# Fitting a nanobody to a DUF4123 domain

A helical tryptophan, close in sequence to acidic loop residues, marks one side of the site explored here. The target is a DUF4123 domain-containing protein from *Vibrio scophthalmi*, possibly a single domain of it. All structures and outcomes below come from computation, and none from experiment.

Target: MKNDPAYLLVLDALRVPEAKQICGQESIEYSLLYSNTDWAAQLANSPICIKLSLHDAVHLKWVTEKVWASSGVIFEYENQVERERALGILPRNITIMGEDDRMLFLRFYSPKTLIDLAEHAEQDPIDYLLGHATTIHISPLYWDSCGFERINKTASNRFVEQCLFPTSLIEALMQ

Starting nanobody: DVQLVESGGGLVQPGGSLRLSCAASESISSSDVMAWYRQGPGEQRELVAVILPGGQTHYADSVKGRFTISRDNAKNMVYLLMSNLRPEDTAVYYCNRIYRPPWGQGTQVTVSS

The predicted pose of the binder on its target:
Amino acid sequence: MKNDPAYLLVLDALRVPEAKQICGQESIEYSLLYSNTDWAAQLANSPICIKLSLHDAVHLKWVTEKVWASSGVIFEYENQVERERALGILPRNITIMGEDDRMLFLRFYSPKTLIDLAEHAEQDPIDYLLGHATTIHISPLYWDSCGFERINKTASNRFVEQCLFPTSLIEALMQ
Amino acid sequence: DVQLVESGGGLVQPGGSLRLSCAASESISSSDVMAWYRQGPGEQRELVAVILPGGQTHYADSVKGRFTISRDNAKNMVYLLMSNLRPEDTAVYYCNRIYRPPWGQGTQVTVSS
């Protein structure tokens, strides 16, 4: 348990508005991504970060239902301690800075974004967005149609504190 | 890496039954999510059944009531019991650990009169 992998489902609650209710009914802990950030005025529109156990009802929905599957991704951590550390830094992914001084609002919890990263990004942008995570997974419902399952950290225990994203990557992510 | 080997496929008449087996080369953790997929001729791979660590299962609408997924963690085995088979169930069936590589080679199921 303490040494088992831990999971965080980052989910667009606007696309799946029933998610918060299900979490409440099932006593599943979640936090709001925008809480205590510059985005707090938009808290009603915030994605949620669900502390996921793989037997949870919301996990089954994410694996099996189309709208849930396209509305979020799962961050995997080596253990619960790393997941707790990650919750403090995950909001940094909301906006990224390019080498050309552009700031991009990033839907990093979208499967499309992960596909674009896998196709275009080098080591530092990948490891920056993973933070403390070892892996980010997209839903198995989309693996065949997307040709893509997950992004792994590029090197064990690597943590990138700051990253300016290459212009070509910013342009790929904007399309 | 854990290798997954599917077996138990074959040719069967409509209405028949088959039991597919998935043998893992190493221990499957009780916390692993296991699933069966299938891919018919010219089709994309479809999730057929999934079993969560706590034993909760889910089935595609097309197979609900006819297929049963189960697991035996002590034997490193996952099963798919298929009954009342139909021609549209014809496919290569794959076992998969959802959050871990790799895919198995698959086992062919053909339902034909």
């Amino acid at each position: 348990m303490k040494n088992d992998p831990a999971y965080l489902l980052v989910l667009d609650a606007l696309r799946v508005p029933e998610a918060k209710q299900i979490c409440g009914q099932e006593s599943i802990e979640y936090s709001l991504l925008y809480s205590n950030t510059d985005w707090a005025a938009q808290l009603a529109n915030s994605p949620i970060c669900i502390k996921l156990s793989l037997h949870d009802a919301v996990h089954l929905k994410w694996v099996t239902e189309k709208v849930w599957a396209s509305s979020g991704v799962i961050f995997e951590y080596e253990n619960q301690v790393e997941r707790e550390r990650a919750l403090g830094i995950l909001p940094r992914n909301i906006t990224i800075m390019g080498e050309d001084d552009r700031m991009l609002f990033l839907r990093f919890y979208s499967p499309k974004t992960l596909i674009d990263l896998a196709e275009h990004a080098e080591q530092d942008p990948i490891d920056y967005l993973l933070g403390h995570a070892t892996t980010i997974h997209i839903s198995p419902l989309y693996w065949d149609s997307c040709g893509f399952e997950r992004i792994n950290k590029t090197a064990s225990n690597r943590f990138v504190e700051q990253c300016l994203f290459p212009t070509s990557l910013i342009e790929a992510l904007m399309q | 890496d854990v290798q997954l080997v599917e077996s138990g496929g074959g040719l069967v008449q409509p209405g028949g039954s088959l039991r597919l087996s998935c043998a893992a080369s190493e221990s499957i953790s009780s916390s692993d999510v296991m699933a069966w997929y299938r891919q018919g001729p010219g089709e994309q791979r479809e999730l057929v059944a999934v079993i969560l660590p706590g034993g909760q299962t889910h089935y595609a609408d097309s197979v609900k009531g006819r297929f049963t997924i189960s697991r035996d963690n002590a034997k490193n085995m996952v099963y798919l019991l298929m009954s009342n088979l139909r021609p549209e169930d014809t496919a290569v069936y794959y076992c998969n650990r959802i959050y871990r590589p790799p895919w198995g080679q698959g086992t062919q199921v053909t339902v034909s009169s």

Nanobody numbering runs sequentially along the chain. The starting CDR3 sets Ile98 against the target's Trp143 and Pro140, Tyr99 against His59 and Trp62, and Arg100 against Glu76. CDR1 and CDR2 cover the target's Leu54, His55, Leu60 and Thr64. Each mutant is built from and compared with the template, the best design so far.

## Gln56→Ile + Pro101→Gly

This pair is predicted to be beneficial and becomes the template. In CDR2, Gln56 lies against the target's Leu60, whereas Ile56 only grazes Leu60 and His55. In CDR3, glycine gives up proline's faint contact with the target's Arg150. A greasier side chain near Leu60 or a freer loop might help, but the contacts show no clear cause.

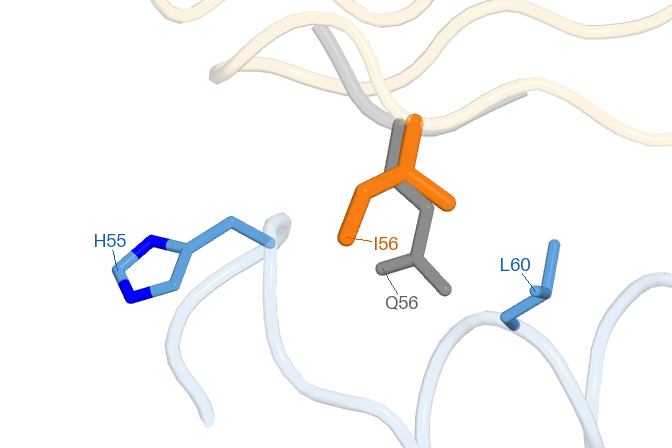
Gln56→Ile near His55 and Leu60, with the old side chain gray, the new one orange and target residues blue. Here and below, any dashes link polar atoms that lie close in one sampled model; the text follows the consensus of the predictions, so the two can differ.

## Val50→Tyr + His58→Tyr

The predicted effect is strongly deleterious. In the template's CDR2, His58 rests on the target's Leu60 and Thr64, and Val50 brushes both. The mutant has no reliable binding pose. Two tyrosines may crowd this helix, though either could be responsible.

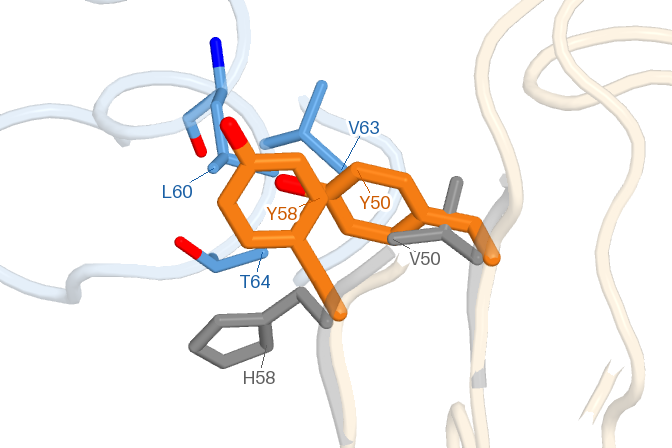
Val50→Tyr + His58→Tyr, overlaid on the earlier pose, with target Leu60, Val63 and Thr64.

## Val33→Ala + Pro53→Thr

These substitutions are predicted to be highly deleterious. Val33 in CDR1 and Pro53 in CDR2 both meet the target's Leu54, and the mutant cannot be placed with confidence. Shrinking one and making the other polar plausibly weakens the leucine's hydrophobic cover.

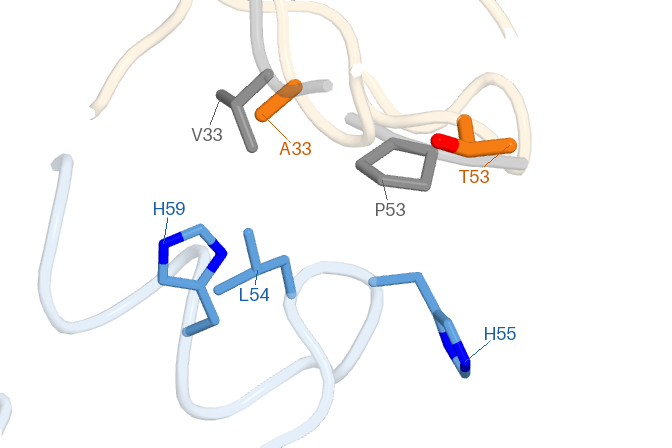
Val33→Ala + Pro53→Thr beside target Leu54, His55 and His59.

## Ile98→Leu

Leucine is predicted to be beneficial and is carried forward. It keeps isoleucine's contacts with the target's Pro140 and Trp143, while the binder's Tyr99 now reaches Pro140 too. A backbone hydrogen bond to the target's Arg150 disappears. Moving the side chain's branch outward may improve the nonpolar fit enough to outweigh that loss.

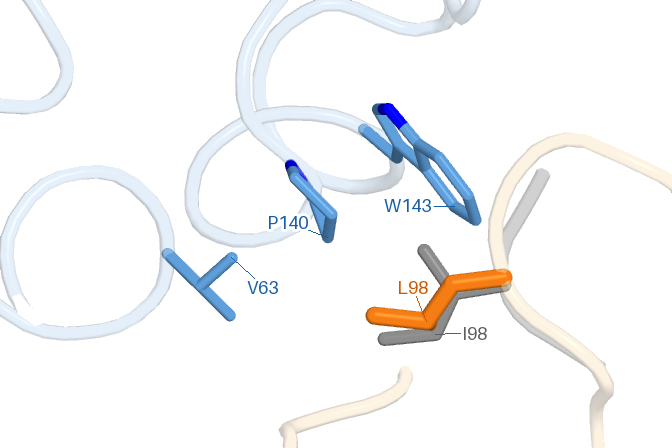
Ile98→Leu with target Val63, Pro140 and Trp143.

## Ile56→Tyr + Leu98→Arg

Prediction marks this mutant as severely deleterious. It finds no dependable pose, whereas the template has Ile56 skimming the target's His55 and Leu60, and Leu98 seated on Pro140 and Trp143. A charge in that hydrophobic seat is a likely problem, but the tyrosine may contribute.

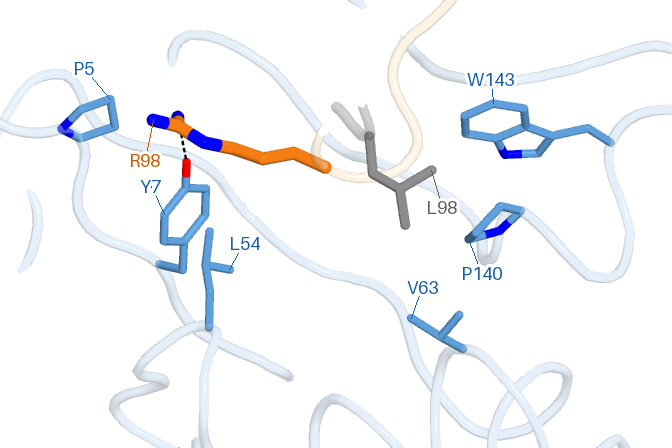
Leu98→Arg amid target residues including Val63, Pro140 and Trp143.

## Asn96→Pro

Proline at this CDR3 position is predicted to be strongly deleterious. Asparagine's light touch on the target's Trp143 is lost, although the binder's Leu98 gains contact with Val63. So small a change in contacts hardly explains the result. Proline, rigid and lacking an amide hydrogen, may distort the base of the loop.

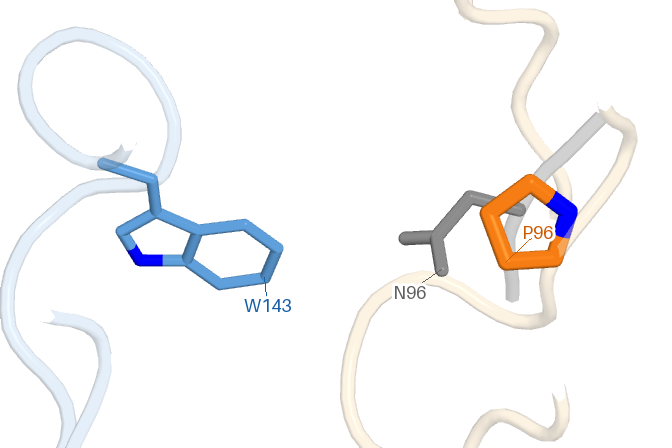
Asn96→Pro next to target Trp143.

## Leu98→Ser + Arg100→Asn

Together these are predicted to be very deleterious, and no credible pose emerges. Leu98 covers the target's Pro140 and Trp143, while Arg100 in this template merely grazes Pro5. Small, polar serine probably leaves the hydrophobic patch bare, though its effect is not isolated.

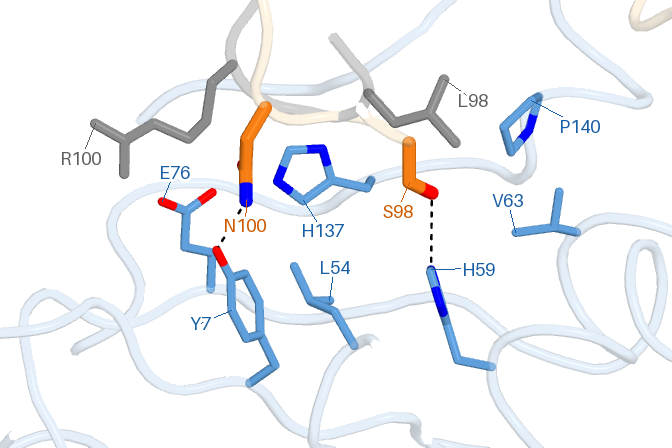
Leu98→Ser + Arg100→Asn with target residues including Val63, Glu76 and Pro140.

## Thr57→Ile + Asn96→Arg

A beneficial effect is predicted, making this the new template. CDR2 position 57 has no lasting target contact with either side chain. Where Asn96 brushes the target's Trp143, Arg96 lies against it and forms a salt bridge with Glu149, though close to the like-charged Arg150.

Elsewhere, the binder's Ile56 settles on His55 and Leu98 reaches Val63, while Tyr99 leaves Pro140. This mutant alone cannot show which substitution helps.

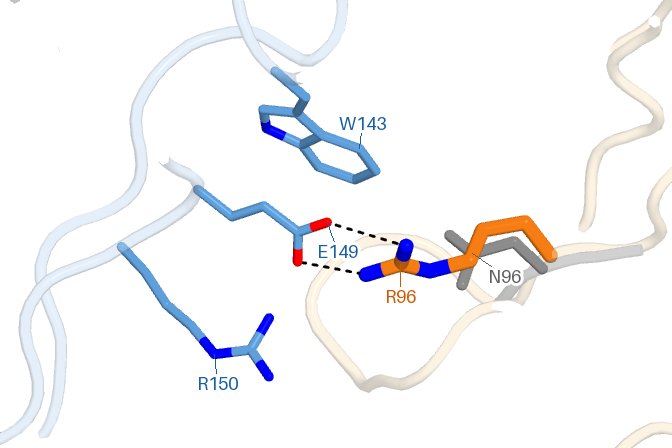
Asn96→Arg with target Trp143, Glu149 and Arg150.

## Arg96→Asn

The reversion is predicted to be neutral, so the template keeps arginine. The salt bridge to the target's Glu149 goes and the Trp143 contact fades, while the binder's Arg100 gains a hydrogen bond to Tyr7. Repulsion from the target's Arg150 may offset what Arg96 offers. The earlier gain thus survives without it, which points to Ile57, for reasons the contacts do not reveal.

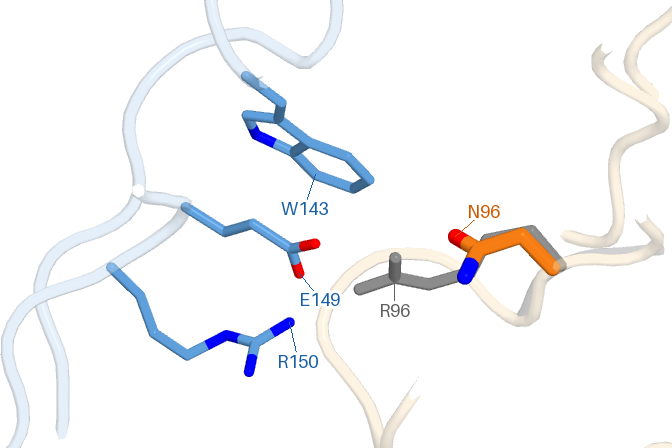
Arg96→Asn with target Trp143, Glu149 and Arg150.

## Ile56→Met

Methionine is neutral in the prediction and is not retained. It exchanges isoleucine's contact with the target's His55 for Ala57 and Leu60. The two nonpolar side chains appear to find comparable resting places.

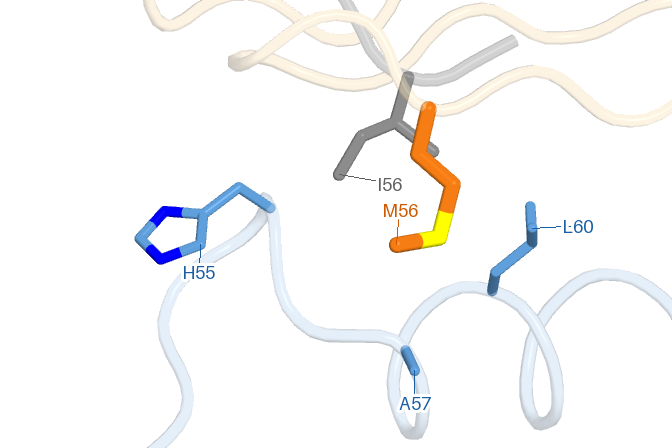
Ile56→Met near target His55, Ala57 and Leu60.

## Val33→Glu + Arg96→Tyr

This combination is predicted to be sharply deleterious, with no trustworthy pose. It removes valine from the target's Leu54 and arginine from Trp143 and Glu149. Since arginine is dispensable, suspicion falls on a carboxylate facing the leucine, although tyrosine's bulk could also interfere.

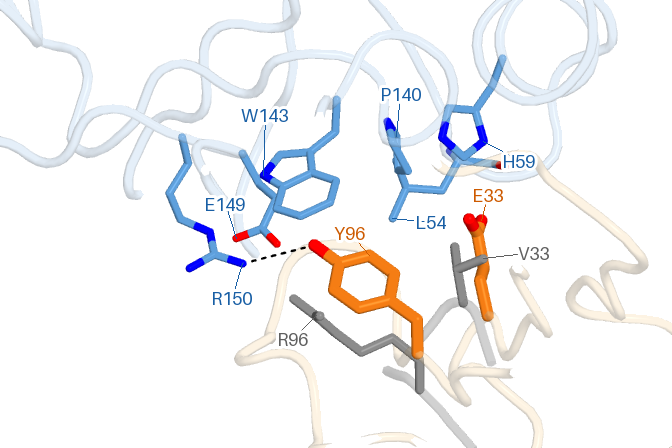
Val33→Glu + Arg96→Tyr with target residues including Leu54, Trp143 and Glu149.

## Ser31→Arg

The predicted outcome is neutral, and the template stands. In CDR1, serine just brushes the target's Leu54, while arginine reaches Asp4 and forms a salt bridge. An ion pair at the rim may earn little, because both charges must give up water and freedom of movement.

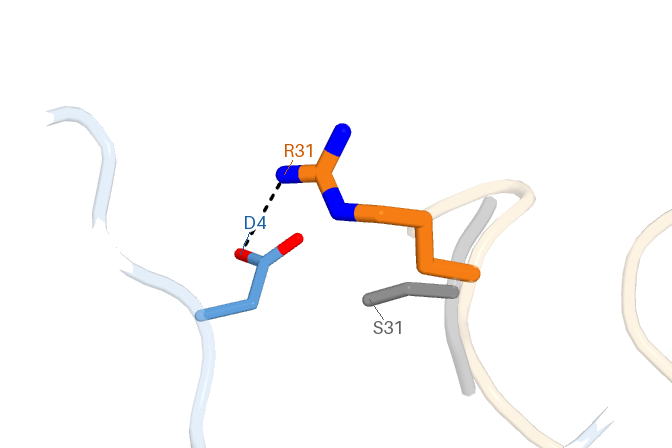
Ser31→Arg with target Asp4.

## Leu52→Phe + Pro53→Ala

These neighboring CDR2 substitutions are predicted to be strongly deleterious. Leu52 spans the target's His55 and Leu60, whereas phenylalanine lies along His59, Leu60 and Val63. Ala53 keeps proline's Leu54 contact and adds His55. The binder's Tyr99 gains Leu54, but Ile56 loses His55. With contacts still plentiful, altered loop shape is a possible cause.

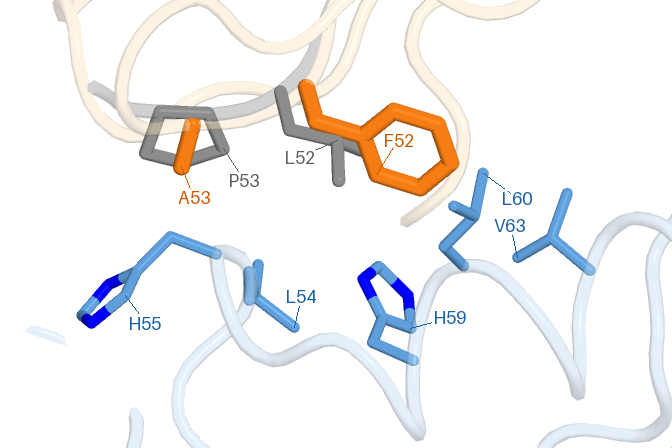
Leu52→Phe + Pro53→Ala with target Leu54, His55, His59, Leu60 and Val63.

## Pro53→Ile

Isoleucine is predicted to be highly deleterious. It meets the target's His55 instead of Leu54, and the binder's Ile56 loses His55 while Tyr99 picks up Leu54. This single substitution shows that hydrophobicity is not enough here. Proline's ring probably holds CDR2 in a shape that suits Leu54.

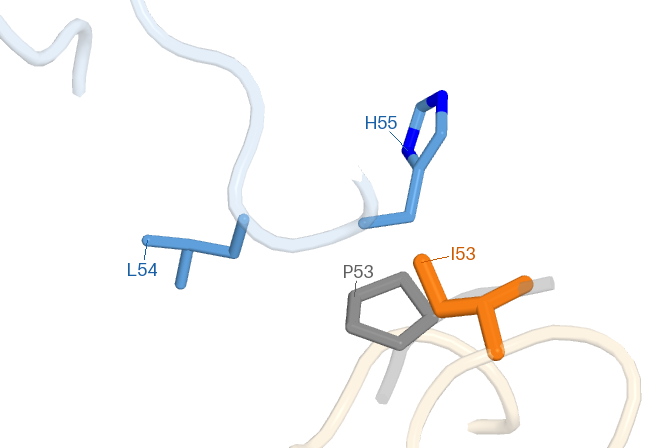
Pro53→Ile beside target Leu54 and His55.

## Pro53→Gly + Arg100→Asn

A strongly deleterious effect is predicted. Glycine trades the contact with the target's Leu54 for a backbone hydrogen bond to His55. Asn100 loses the salt bridge that arginine makes with Glu76 in this template. The binder's Tyr99 gains Pro140 and Trp143, but Leu52 leaves Leu60 and Ile56 leaves His55. A loosened CDR2, the missing charge or both could account for the result.

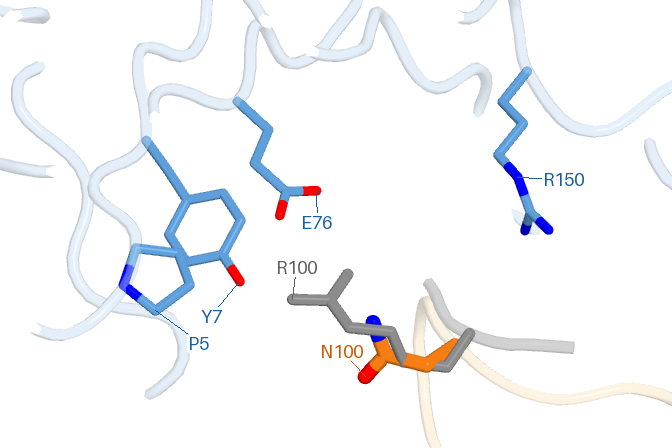
Arg100→Asn with target Pro5, Tyr7, Glu76 and Arg150.

## Tyr99→Lys + Gly101→Gln

The mutant is predicted to be severely deleterious and has no convincing pose. Tyr99 hydrogen-bonds to the target's His59 and nestles against it, Trp62 and His137, while Gly101 only skims Arg150. Lysine is unlikely to replace a ring among these aromatic residues, and glutamine may also restrict the loop.

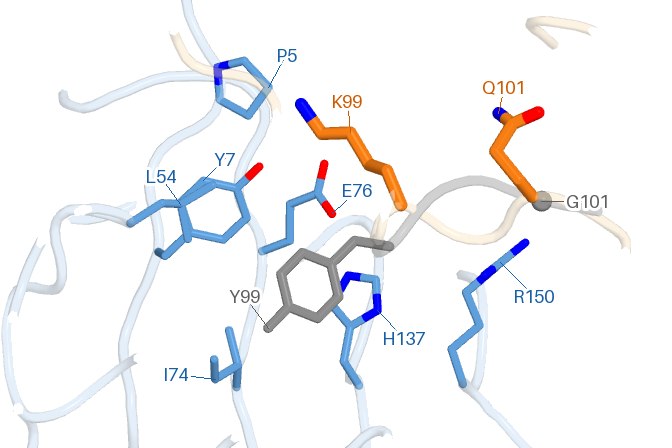
Tyr99→Lys + Gly101→Gln, overlaid on the earlier pose, with target residues including Ile74, His137 and Arg150.

## Leu52→Gly + Pro53→Tyr

Here the prediction is strongly deleterious. Glycine abandons leucine's contacts with the target's His55 and Leu60, and Tyr53 sits on His55 rather than Leu54. The binder's Val33 gains His59 and Tyr99 gains Leu54, apparently too little to make up for the remodelled CDR2.

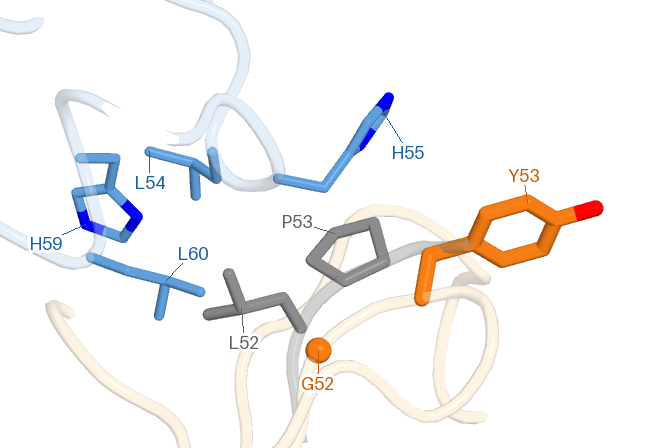
Leu52→Gly + Pro53→Tyr with target Leu54, His55, His59 and Leu60.

## The resulting design

The best design carries Gln56→Ile + Thr57→Ile + Asn96→Arg + Ile98→Leu + Pro101→Gly. It is predicted to be far better than the start, with a confidently modelled interface.

Final nanobody: DVQLVESGGGLVQPGGSLRLSCAASESISSSDVMAWYRQGPGEQRELVAVILPGGIIHYADSVKGRFTISRDNAKNMVYLLMSNLRPEDTAVYYCRRLYRGPWGQGTQVTVSS

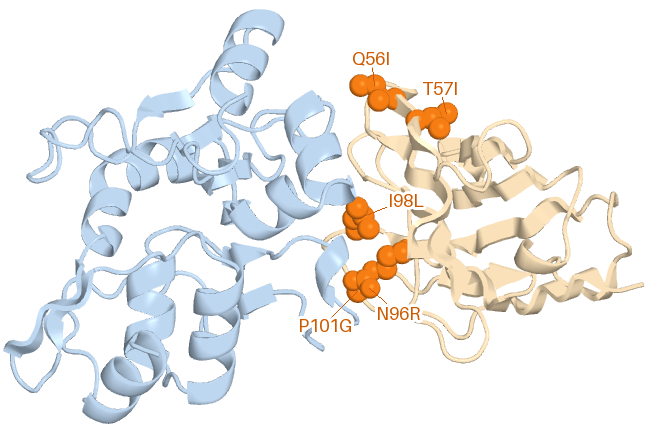
The final complex, with the target pale blue, the binder pale orange and side chains that differ from the start as orange spheres.

## What this target wants

In CDR3, the predictions favor leucine at binder position 98, against the target's Val63, Pro140 and Trp143. The favored design also keeps aromatic Tyr99 among His59, Trp62 and His137, and Arg100 opposite Glu76, though neither is tested alone.

Around the target's Leu54, His55 and Leu60, the predictions favor compact nonpolar side chains: Val33, Leu52 and especially Pro53. Position 56 accepts isoleucine or methionine, and Ile57 seems to help without touching the target. Binder His58 on Leu60 and Thr64, and framework contacts from Gln44, Arg45 and Trp103 around Trp143 to Ser145, complete the modelled interface.

The predictions argue against replacing Pro53 or putting proline at 96. On evidence from double mutants only, they also disfavor small or charged residues at 33 and 98, lysine at 99, and paired tyrosines at 50 and 58. Extra salt bridges from positions 31 and 96 bring no clear predicted gain, so hydrophobic fit and loop shape appear to matter more.